Substitutions in a minibinder against a phospholipase D family protein

The starting design was a 90-residue minibinder modelled against a phospholipase D family protein from Alphaproteobacteria. All structures and binding outcomes here came from computational prediction, not from measurement.

Target sequence: MIDISTGRDVERLLERAIARPDRLTDVALCAPFIDEPMMERIARLAVATRRAACGFRIVTSSAAAVALLARLPEPTAFWRKVVVANDRVHAKVYVVTPRGRGLARAIVTSANLTRRGVAGNFELGVSATSATPQGCHVVRAAREFIGRVAA

Starting binder: SEDDDFFDGLLDIIADADPDDSDFDEDDPKVKKQLKKFLKYTKRKGYKKFKKELAKRVAKRASKLKIGKKSFNQSAVNLLNFLGDYYVRN

Backbone model:
């Protein structure tokens, strides 16, 4: 399935991941900008996924990485591996992978991880799920992109 | 104050660091001096408070830079990661 996406779809993706990380095996996020309110939410997501044995990775600007690392609890060695600074990234890509038979989802969008990105601004993007071959292709490509910029 | 001198020393280490080199030499006298102060600070104030205060001061100094903000912030990530590993060992 491939559909047009707004910033609200990003917020829903994050809310669902925080609420039920046990239904997910992986969360991969990529965005250059994270504001203060979203920083707290991303930190909660990171902790929730760790508790649920769900993979977590975020690629962001060095400025955002400093702020996020400061909010995360011990152990710091763990967060060092999953909070990746890359100042050459400008893409906004969010991927969740289900445990078992659920649908994977990728959102490729103009929306950053900011209050304005998820709620305030007019944002546009594409949402894809693994429900169709075309959606699977987009999800795989988005996941591979995040893996490449995290290296 | 003594805390201000400590954080200024860390910010100077960040400013002088190579952003492409994530390693810091524990035997470098400049680094070693700050590591001793780091352990004292974290015993007194806690590691969570240290990270919050360092992040605040990094952001403030970076905002005043006309050039090199990205390099400075990358070196701050590298130092935070190094100090996190050091803290666990000690």
């Amino acid at each position: 399935m491939i559909d047009i996406s707004t910033g609200r779809d990003v917020e829903r993706l994050l809310e669902r991941a925080i609420a039920r990380p046990d239904r997910l095996t992986d969360v991969a996020l990529c965005a250059p900008f994270i504001d203060e309110p979203m920083m707290e939410r991303i930190a909660r997501l990171a902790v929730a996924t760790r508790r649920a044995a769900c993979g977590f990775r975020i690629v962001t600007s060095s400025a955002a990485a400093v702020a996020l690392l400061a909010r995360l609890p011990e152990p710091t060695a763990f967060w060092r591996k999953v909070v990746v600074a890359n100042d050459r990234v400008h893409a906004k890509v969010y991927v969740v992978t289900p445990r078992g038979r659920g649908l994977a989802r990728a959102i490729v969008t103009s929306a950053n991880l900011t209050r304005r990105g998820v709620a305030g601004n007019f944002e546009l993007g594409v949402s894809a799920t693994s429900a169709t071959p075309q959606g699977c292709h987009v999800v795989r490509a988005a996941r591979e992109f995040i893996g490449r910029v995290a290296a | 104050s003594e805390d201000d001198d400590f954080f200024d020393g860390l910010l100077d280490i960040i400013a002088d660091a190579d952003p492409d080199d994530s390693d810091f030499d524990e035997d470098d006298p400049k680094v070693k001096k700050q590591l001793k102060k780091f352990l004292k600070y974290t015993k007194r104030k806690g590691y969570k408070k240290f990270k919050k205060e360092l992040a605040k001061r990094v952001a403030k100094r970076a905002s005043k830079l006309k050039i090199g903000k990205k390099s400075f912030n990358q070196s701050a990530v590298n130092l935070l990661n190094f100090l996190g590993d050091y803290y666990v060992r000690n």

The binder sat on the target through its third and fourth helices. From helix 3, Tyr47 rested on target Thr76, and Lys51 hydrogen-bonded to the backbone of target Leu69 and Leu72. Along helix 4, Lys70 met target Asp87, Asn73 and Val77 flanked target Ser62, Leu80 lay on target Val66, and Tyr87 reached target Glu74. Binder Asn81 and Asp85 both engaged target Arg80, the aspartate through a salt bridge.

1. With K48L in place, predicted binding rose sharply. Binder Lys48, on helix 3, had made no steady contact, and the leucine only grazed target Ala70 and Leu72. Removing a charge beside these nonpolar residues may have helped, though such light contact hardly explained the size of the gain. The variant became the running best.

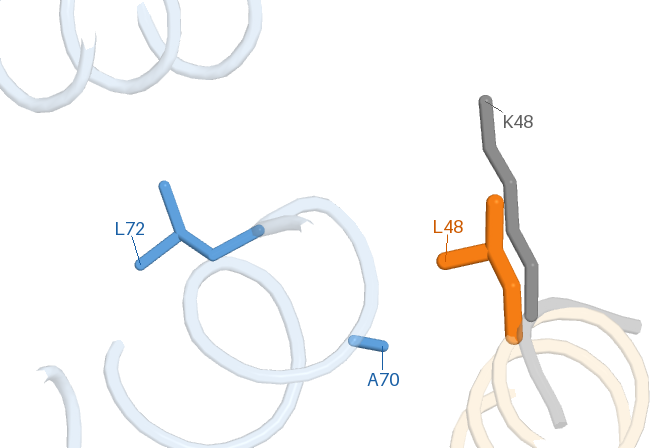
K48L beside target Ala70 and Leu72, with the old side chain gray, the new one orange and target residues blue. The close-ups each come from a single predicted structure, whose polar contacts are dashed; the text follows the consensus of the predictions, so the two can differ.

2. It would seem that K51P left predicted affinity far lower, and no reliable binding pose emerged. Binder Lys51 had touched target Ala70 and hydrogen-bonded to the backbone of target Leu69 and Leu72. Proline cannot donate such bonds and may also have distorted helix 3. Lys51 stayed.

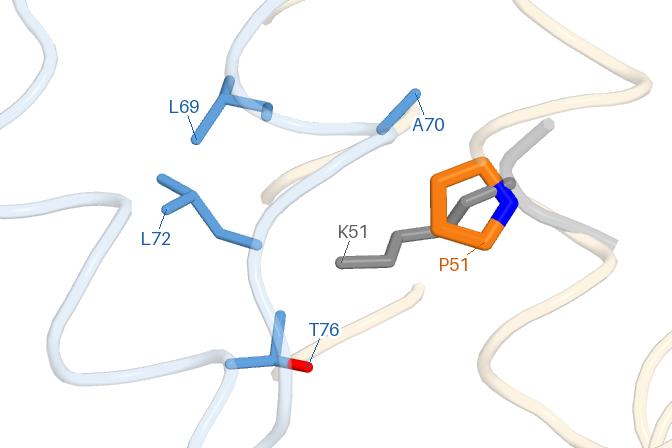
K51P laid onto the earlier pose, near target Leu69, Ala70 and Leu72.

3. Carrying L48P and K51E, the modelled complex appeared much less stable than the running best, and the binder could not be placed with confidence. Proline threatened helix 3, while glutamate offered a negative charge to target backbone carbonyls that had accepted bonds from lysine. Either could have been responsible, and both were dropped.

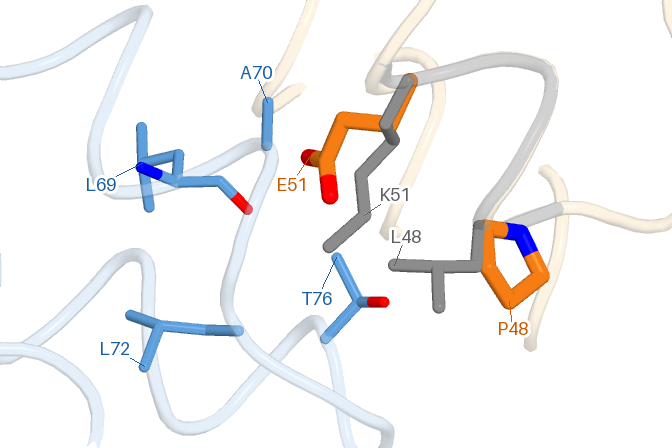
L48P and K51E laid onto the earlier pose, near target Leu69, Ala70 and Leu72.

4. With Y47W and L80V in place, predicted binding fell. Binder Trp47 kept the tyrosine's contact with target Thr76, added a hydrogen bond to it and reached target Glu74. Binder Val80 packed against target Leu69, whereas the leucine had brushed both Val66 and Leu69. These contacts did not explain the decline, and neither substitution was kept.

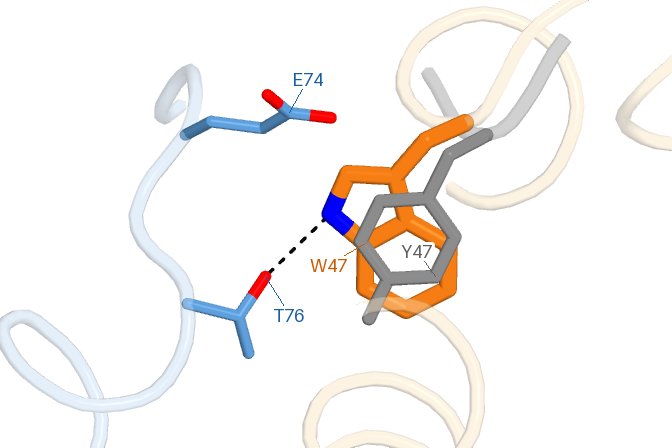
Y47W beside target Glu74 and Thr76.

5. It would seem that K70R and V77Q lowered predicted affinity greatly, leaving the pose uncertain. Arginine preserved the binder's positive charge beside target Asp87. Glutamine put a longer, polar side chain where binder Val77 had fitted against target Ser62 and Ala85, making it the likelier culprit, although it was not tested alone. Both were discarded.

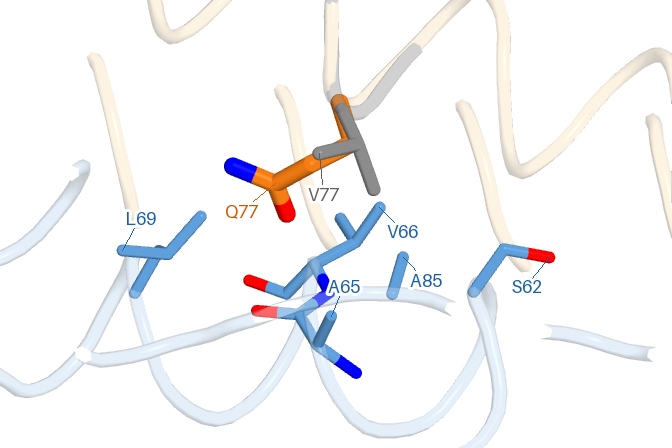
V77Q laid onto the earlier pose, near target Ser62, Val66 and Ala85.

6. Carrying N73S and V77A, the predicted complex appeared far less stable than the running best and had no dependable pose. Binder Asn73 had covered target Ser62 and Ala63, and binder Val77 had covered target Ser62 and Ala85. Shortening both probably left too little bulk against these small residues. The running best stood.

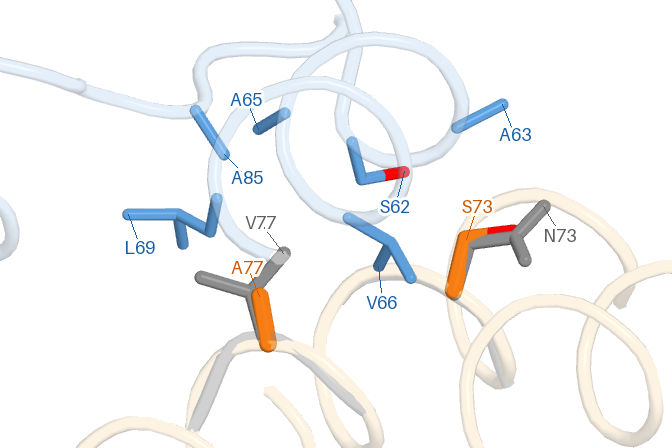
N73S and V77A laid onto the earlier pose, near target Ser62, Ala63 and Ala85.

7. With N73L and G84D in place, computed binding rose substantially. Binder Leu73 met target Ser62 and Ala63 as the asparagine had, plausibly without the cost of burying an amide. Binder Asp84 leaned on target Pro75, where glycine had only skimmed target Thr76. Nearby, binder Lys51 gained a bond to the backbone of target Pro73, and binder Asn81 moved from target Arg80 to Lys81. The credit could not be divided, and both substitutions entered the running best.

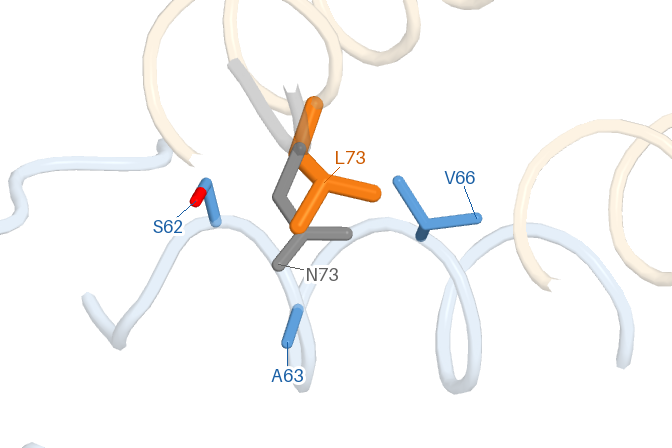
N73L beside target Ser62, Ala63 and Val66.

8. It would seem that D16E and N81F left predicted affinity about where it was. Binder position 16, on helix 1, lay outside the interface. Binder Asn81 had touched target Lys81 and bonded to the backbone of target Val83, whereas phenylalanine spread over target Leu69, Trp79, Arg80 and Val83. Lost polar contacts, including binder Asp85's salt bridge, may have offset that packing. Neither substitution was retained.

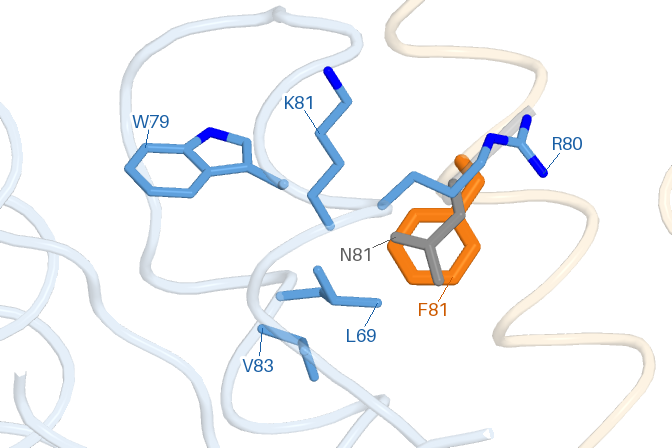
N81F among target Leu69, Trp79, Arg80, Lys81 and Val83.

9. Carrying Y47F and N81D, the modelled complex appeared much less stable than the running best, with no convincing pose. Binder Tyr47, which had lain against target Glu74 and Pro75, lost its hydroxyl. Binder Asp81 brought a charge to a largely nonpolar patch and could not donate the amide's hydrogen bond to the backbone of target Val83. The effects were inseparable, and the pair was set aside.

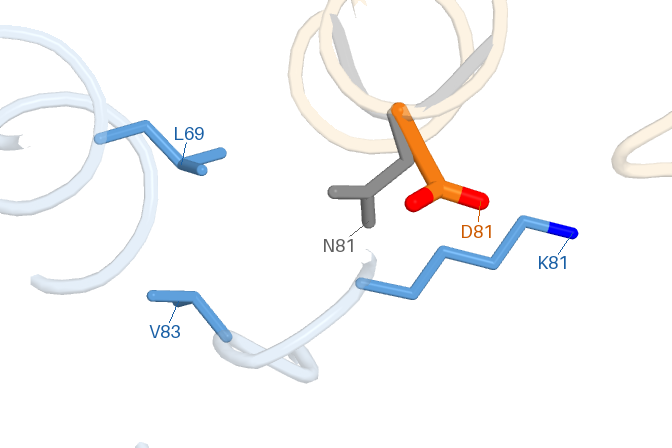
N81D laid onto the earlier pose, near target Leu69, Lys81 and Val83.

10. With I67S and N81F in place, predicted binding stayed roughly level. Binder loop position 67 made no steady contact in either form. Phe81 again settled on target Leu69, Trp79 and Arg80, but binder Lys51 lost its bond to target Pro73 and binder Val77 left target Ala85. This looked like another even trade, and the running best was unchanged.

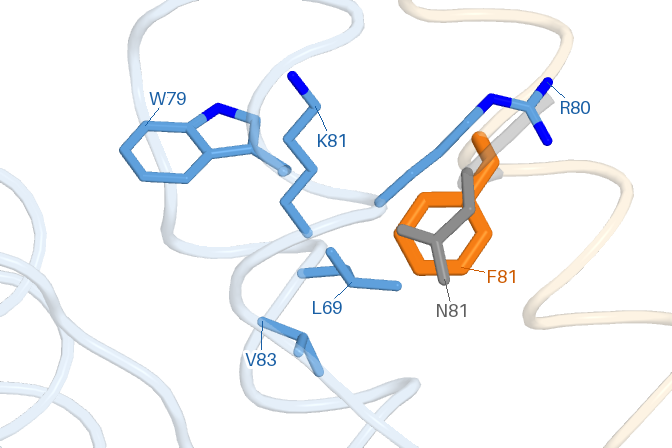
N81F beside target Leu69, Trp79 and Arg80.

11. It would seem that D23S, N81F and D84G left predicted affinity higher. Binder loop position 23 stayed clear of the target. Binder Phe81 packed against target Leu69, Thr76, Trp79 and Arg80, and its backbone bonded to that arginine. The restored Gly84 lightly touched target Pro75, Thr76 and Ala77, while binder Tyr47 gained hydrogen bonds to target Thr76. Since Phe81 had brought no gain alongside Asp84, glycine may have allowed a closer fit, though no variant isolated this. All three were carried forward.

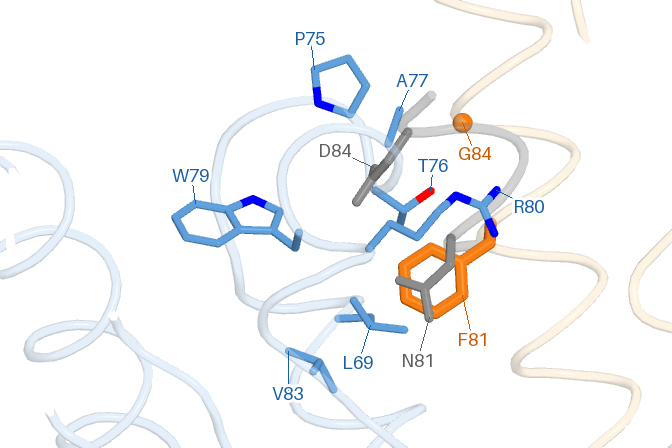
N81F and D84G with target Leu69, Pro75, Thr76, Trp79 and Arg80.

12. Carrying V77Q, F81E and D85Y, the predicted complex appeared far less stable than the running best and lacked a trustworthy pose. Polar side chains replaced the binder's valine against target Ala85 and its ring against target Leu69 and Trp79, while tyrosine could not sustain the salt bridge to target Arg80. Any of these could have mattered, and none was kept.

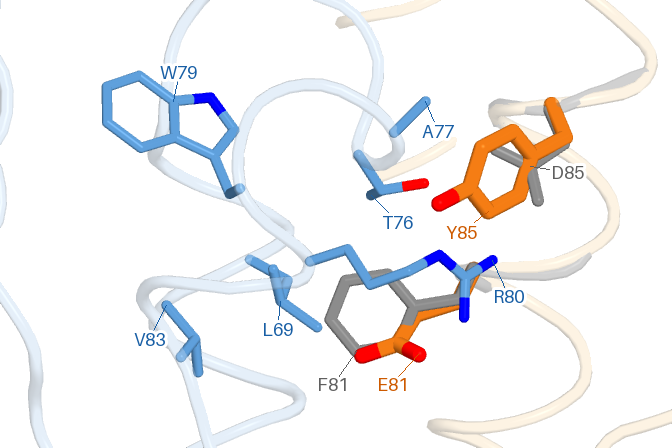
F81E and D85Y laid onto the earlier pose, near target Leu69, Trp79 and Arg80.

13. With Q74M in place, computed binding held about level. Binder Gln74, on helix 4, had been in faint contact with target Ser62 and Ala85. Methionine sat more firmly on Ala85, but this apparently peripheral contact added little. Gln74 remained.

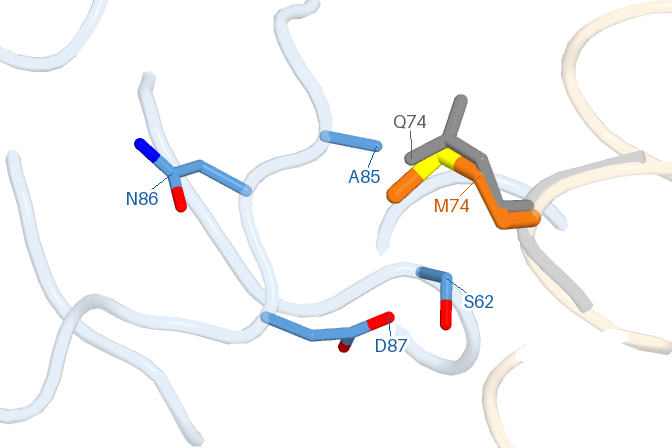
Q74M beside target Ser62 and Ala85.

14. It would seem that K70E left predicted affinity essentially unchanged. The binder's glutamate lay against target Asp87 just as lysine had, despite bringing like charges together. Charge evidently counted for little at this end of helix 4, perhaps because water screened it. Lys70 stayed.

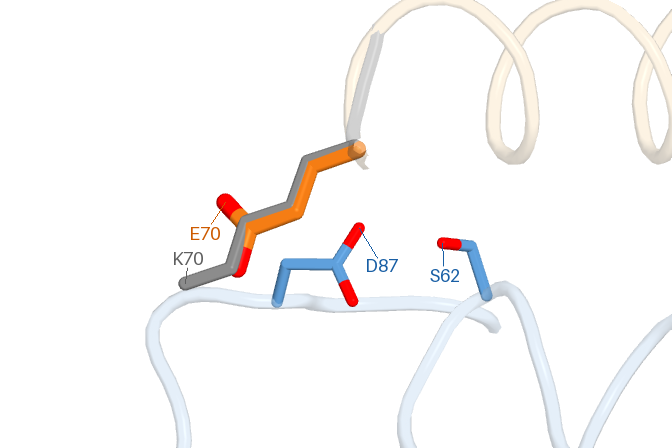
K70E near target Ser62 and Asp87.

15. Carrying D12S, D16E and D85E, the modelled complex appeared about as stable as the running best. The two substitutions on binder helix 1 made no steady contact. Binder Glu85 preserved the salt bridge to target Arg80 and also reached target Ala77, suggesting that either acid could serve. None was adopted.

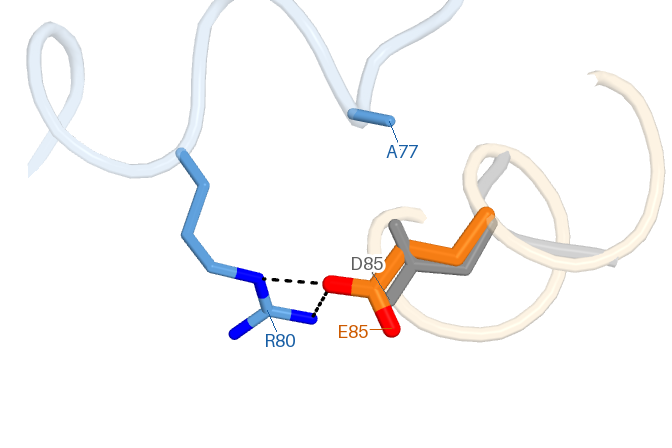
D85E beside target Ala77 and Arg80.

16. With Y47H and F81M in place, predicted binding fell. Binder His47 still touched target Pro75 but lost the tyrosine's hydrogen bonds to target Thr76. Binder Met81 held target Leu69 and Arg80 but gave up Thr76 and Trp79, and binder Leu80 lost its backbone bond to that threonine. A looser hold around target Thr76 was a plausible cause, and both substitutions were dropped.

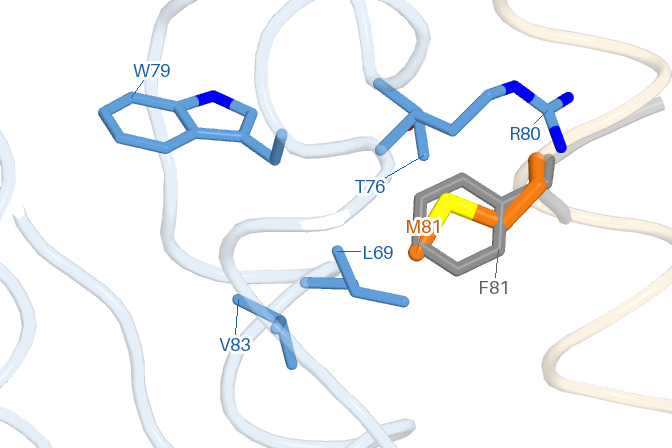
F81M among target Leu69, Thr76, Trp79 and Arg80.

17. It would seem that Y47E left predicted affinity much where it was. Binder Glu47 kept the hydrogen bonds to target Thr76, though it lay near the like charge of target Glu74. Binder Lys51 traded its bond to the Glu74 backbone for one to Thr76, and binder Tyr87 left target Pro75 to bond with Glu74. An aromatic ring thus seemed dispensable at position 47 when other contacts could adjust. Tyr47 was retained.

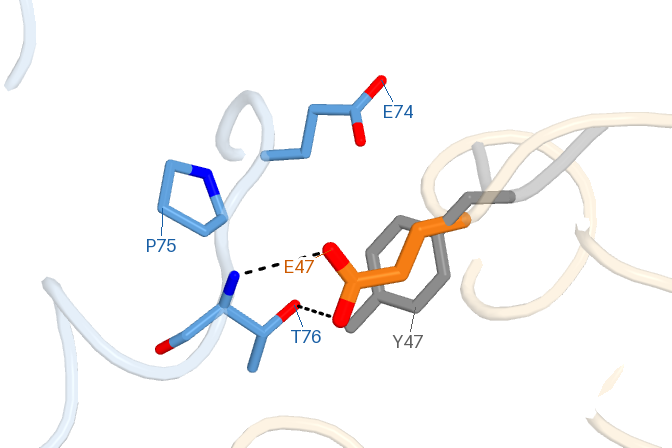
Y47E beside target Glu74, Pro75 and Thr76.

18. Carrying K51E, L80V and Y87H, the predicted complex appeared much less stable than the running best, and its pose was unresolved. Glutamate could not replace binder Lys51's bonds to the backbone of target Leu69, Leu72 and Glu74. Valine shortened the binder side chain lying on target Val66 and Leu69, and histidine offered target Pro75 a smaller ring. Earlier rounds cast suspicion on position 51 without settling the blame. All three were discarded.

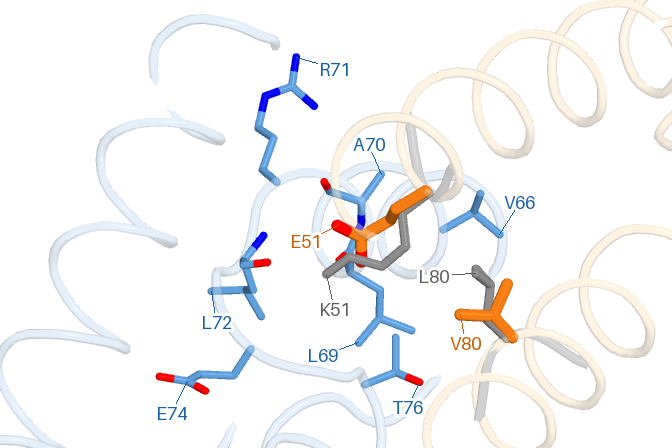
K51E and L80V laid onto the earlier pose, near target Val66, Leu69, Leu72 and Glu74.

The best design overall came from round 11 and differed from the start by D23S, K48L, N73L and N81F. It was predicted to bind far better than the starting design, with a confidently modelled interface.

Final binder: SEDDDFFDGLLDIIADADPDDSSFDEDDPKVKKQLKKFLKYTKRKGYLKFKKELAKRVAKRASKLKIGKKSFLQSAVNLLFFLGDYYVRN

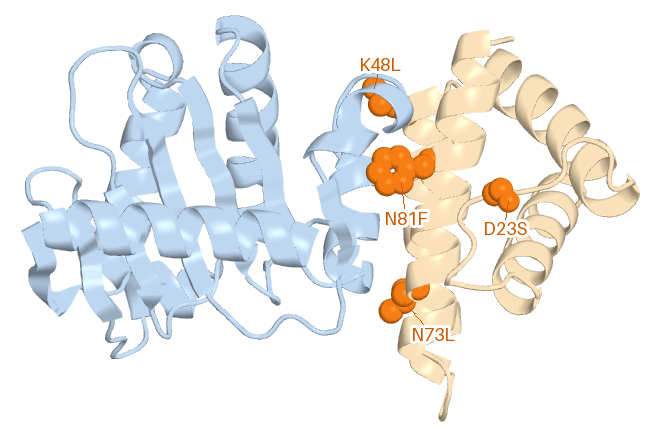
The whole final complex, with the target pale blue, the binder pale orange and side chains that differ from the start as orange spheres.

For this target, the predictions favored a binder with a nonpolar face on helix 4: Leu73 against target Ser62 and Ala63, Val77 against target Ser62 and Ala85, Leu80 over target Val66 and Leu69, and Phe81, accompanied by Gly84, against target Leu69, Trp79 and Arg80. On helix 3 they favored leucine over lysine at 48, and Lys51 as a donor to the target backbone at Leu69, Leu72 and Glu74. Tyrosine or glutamate at binder position 47 could bond to target Thr76, and either acid at 85 could pair with target Arg80. Binder positions 70 and 74 tolerated the changes tested singly.

The predictions disfavored proline in helix 3, acids at binder positions 51 or 81, glutamine or alanine at 77, and valine at 80. Apart from K51P, those warnings came from combined substitutions, so the blame on any one of them remained an inference.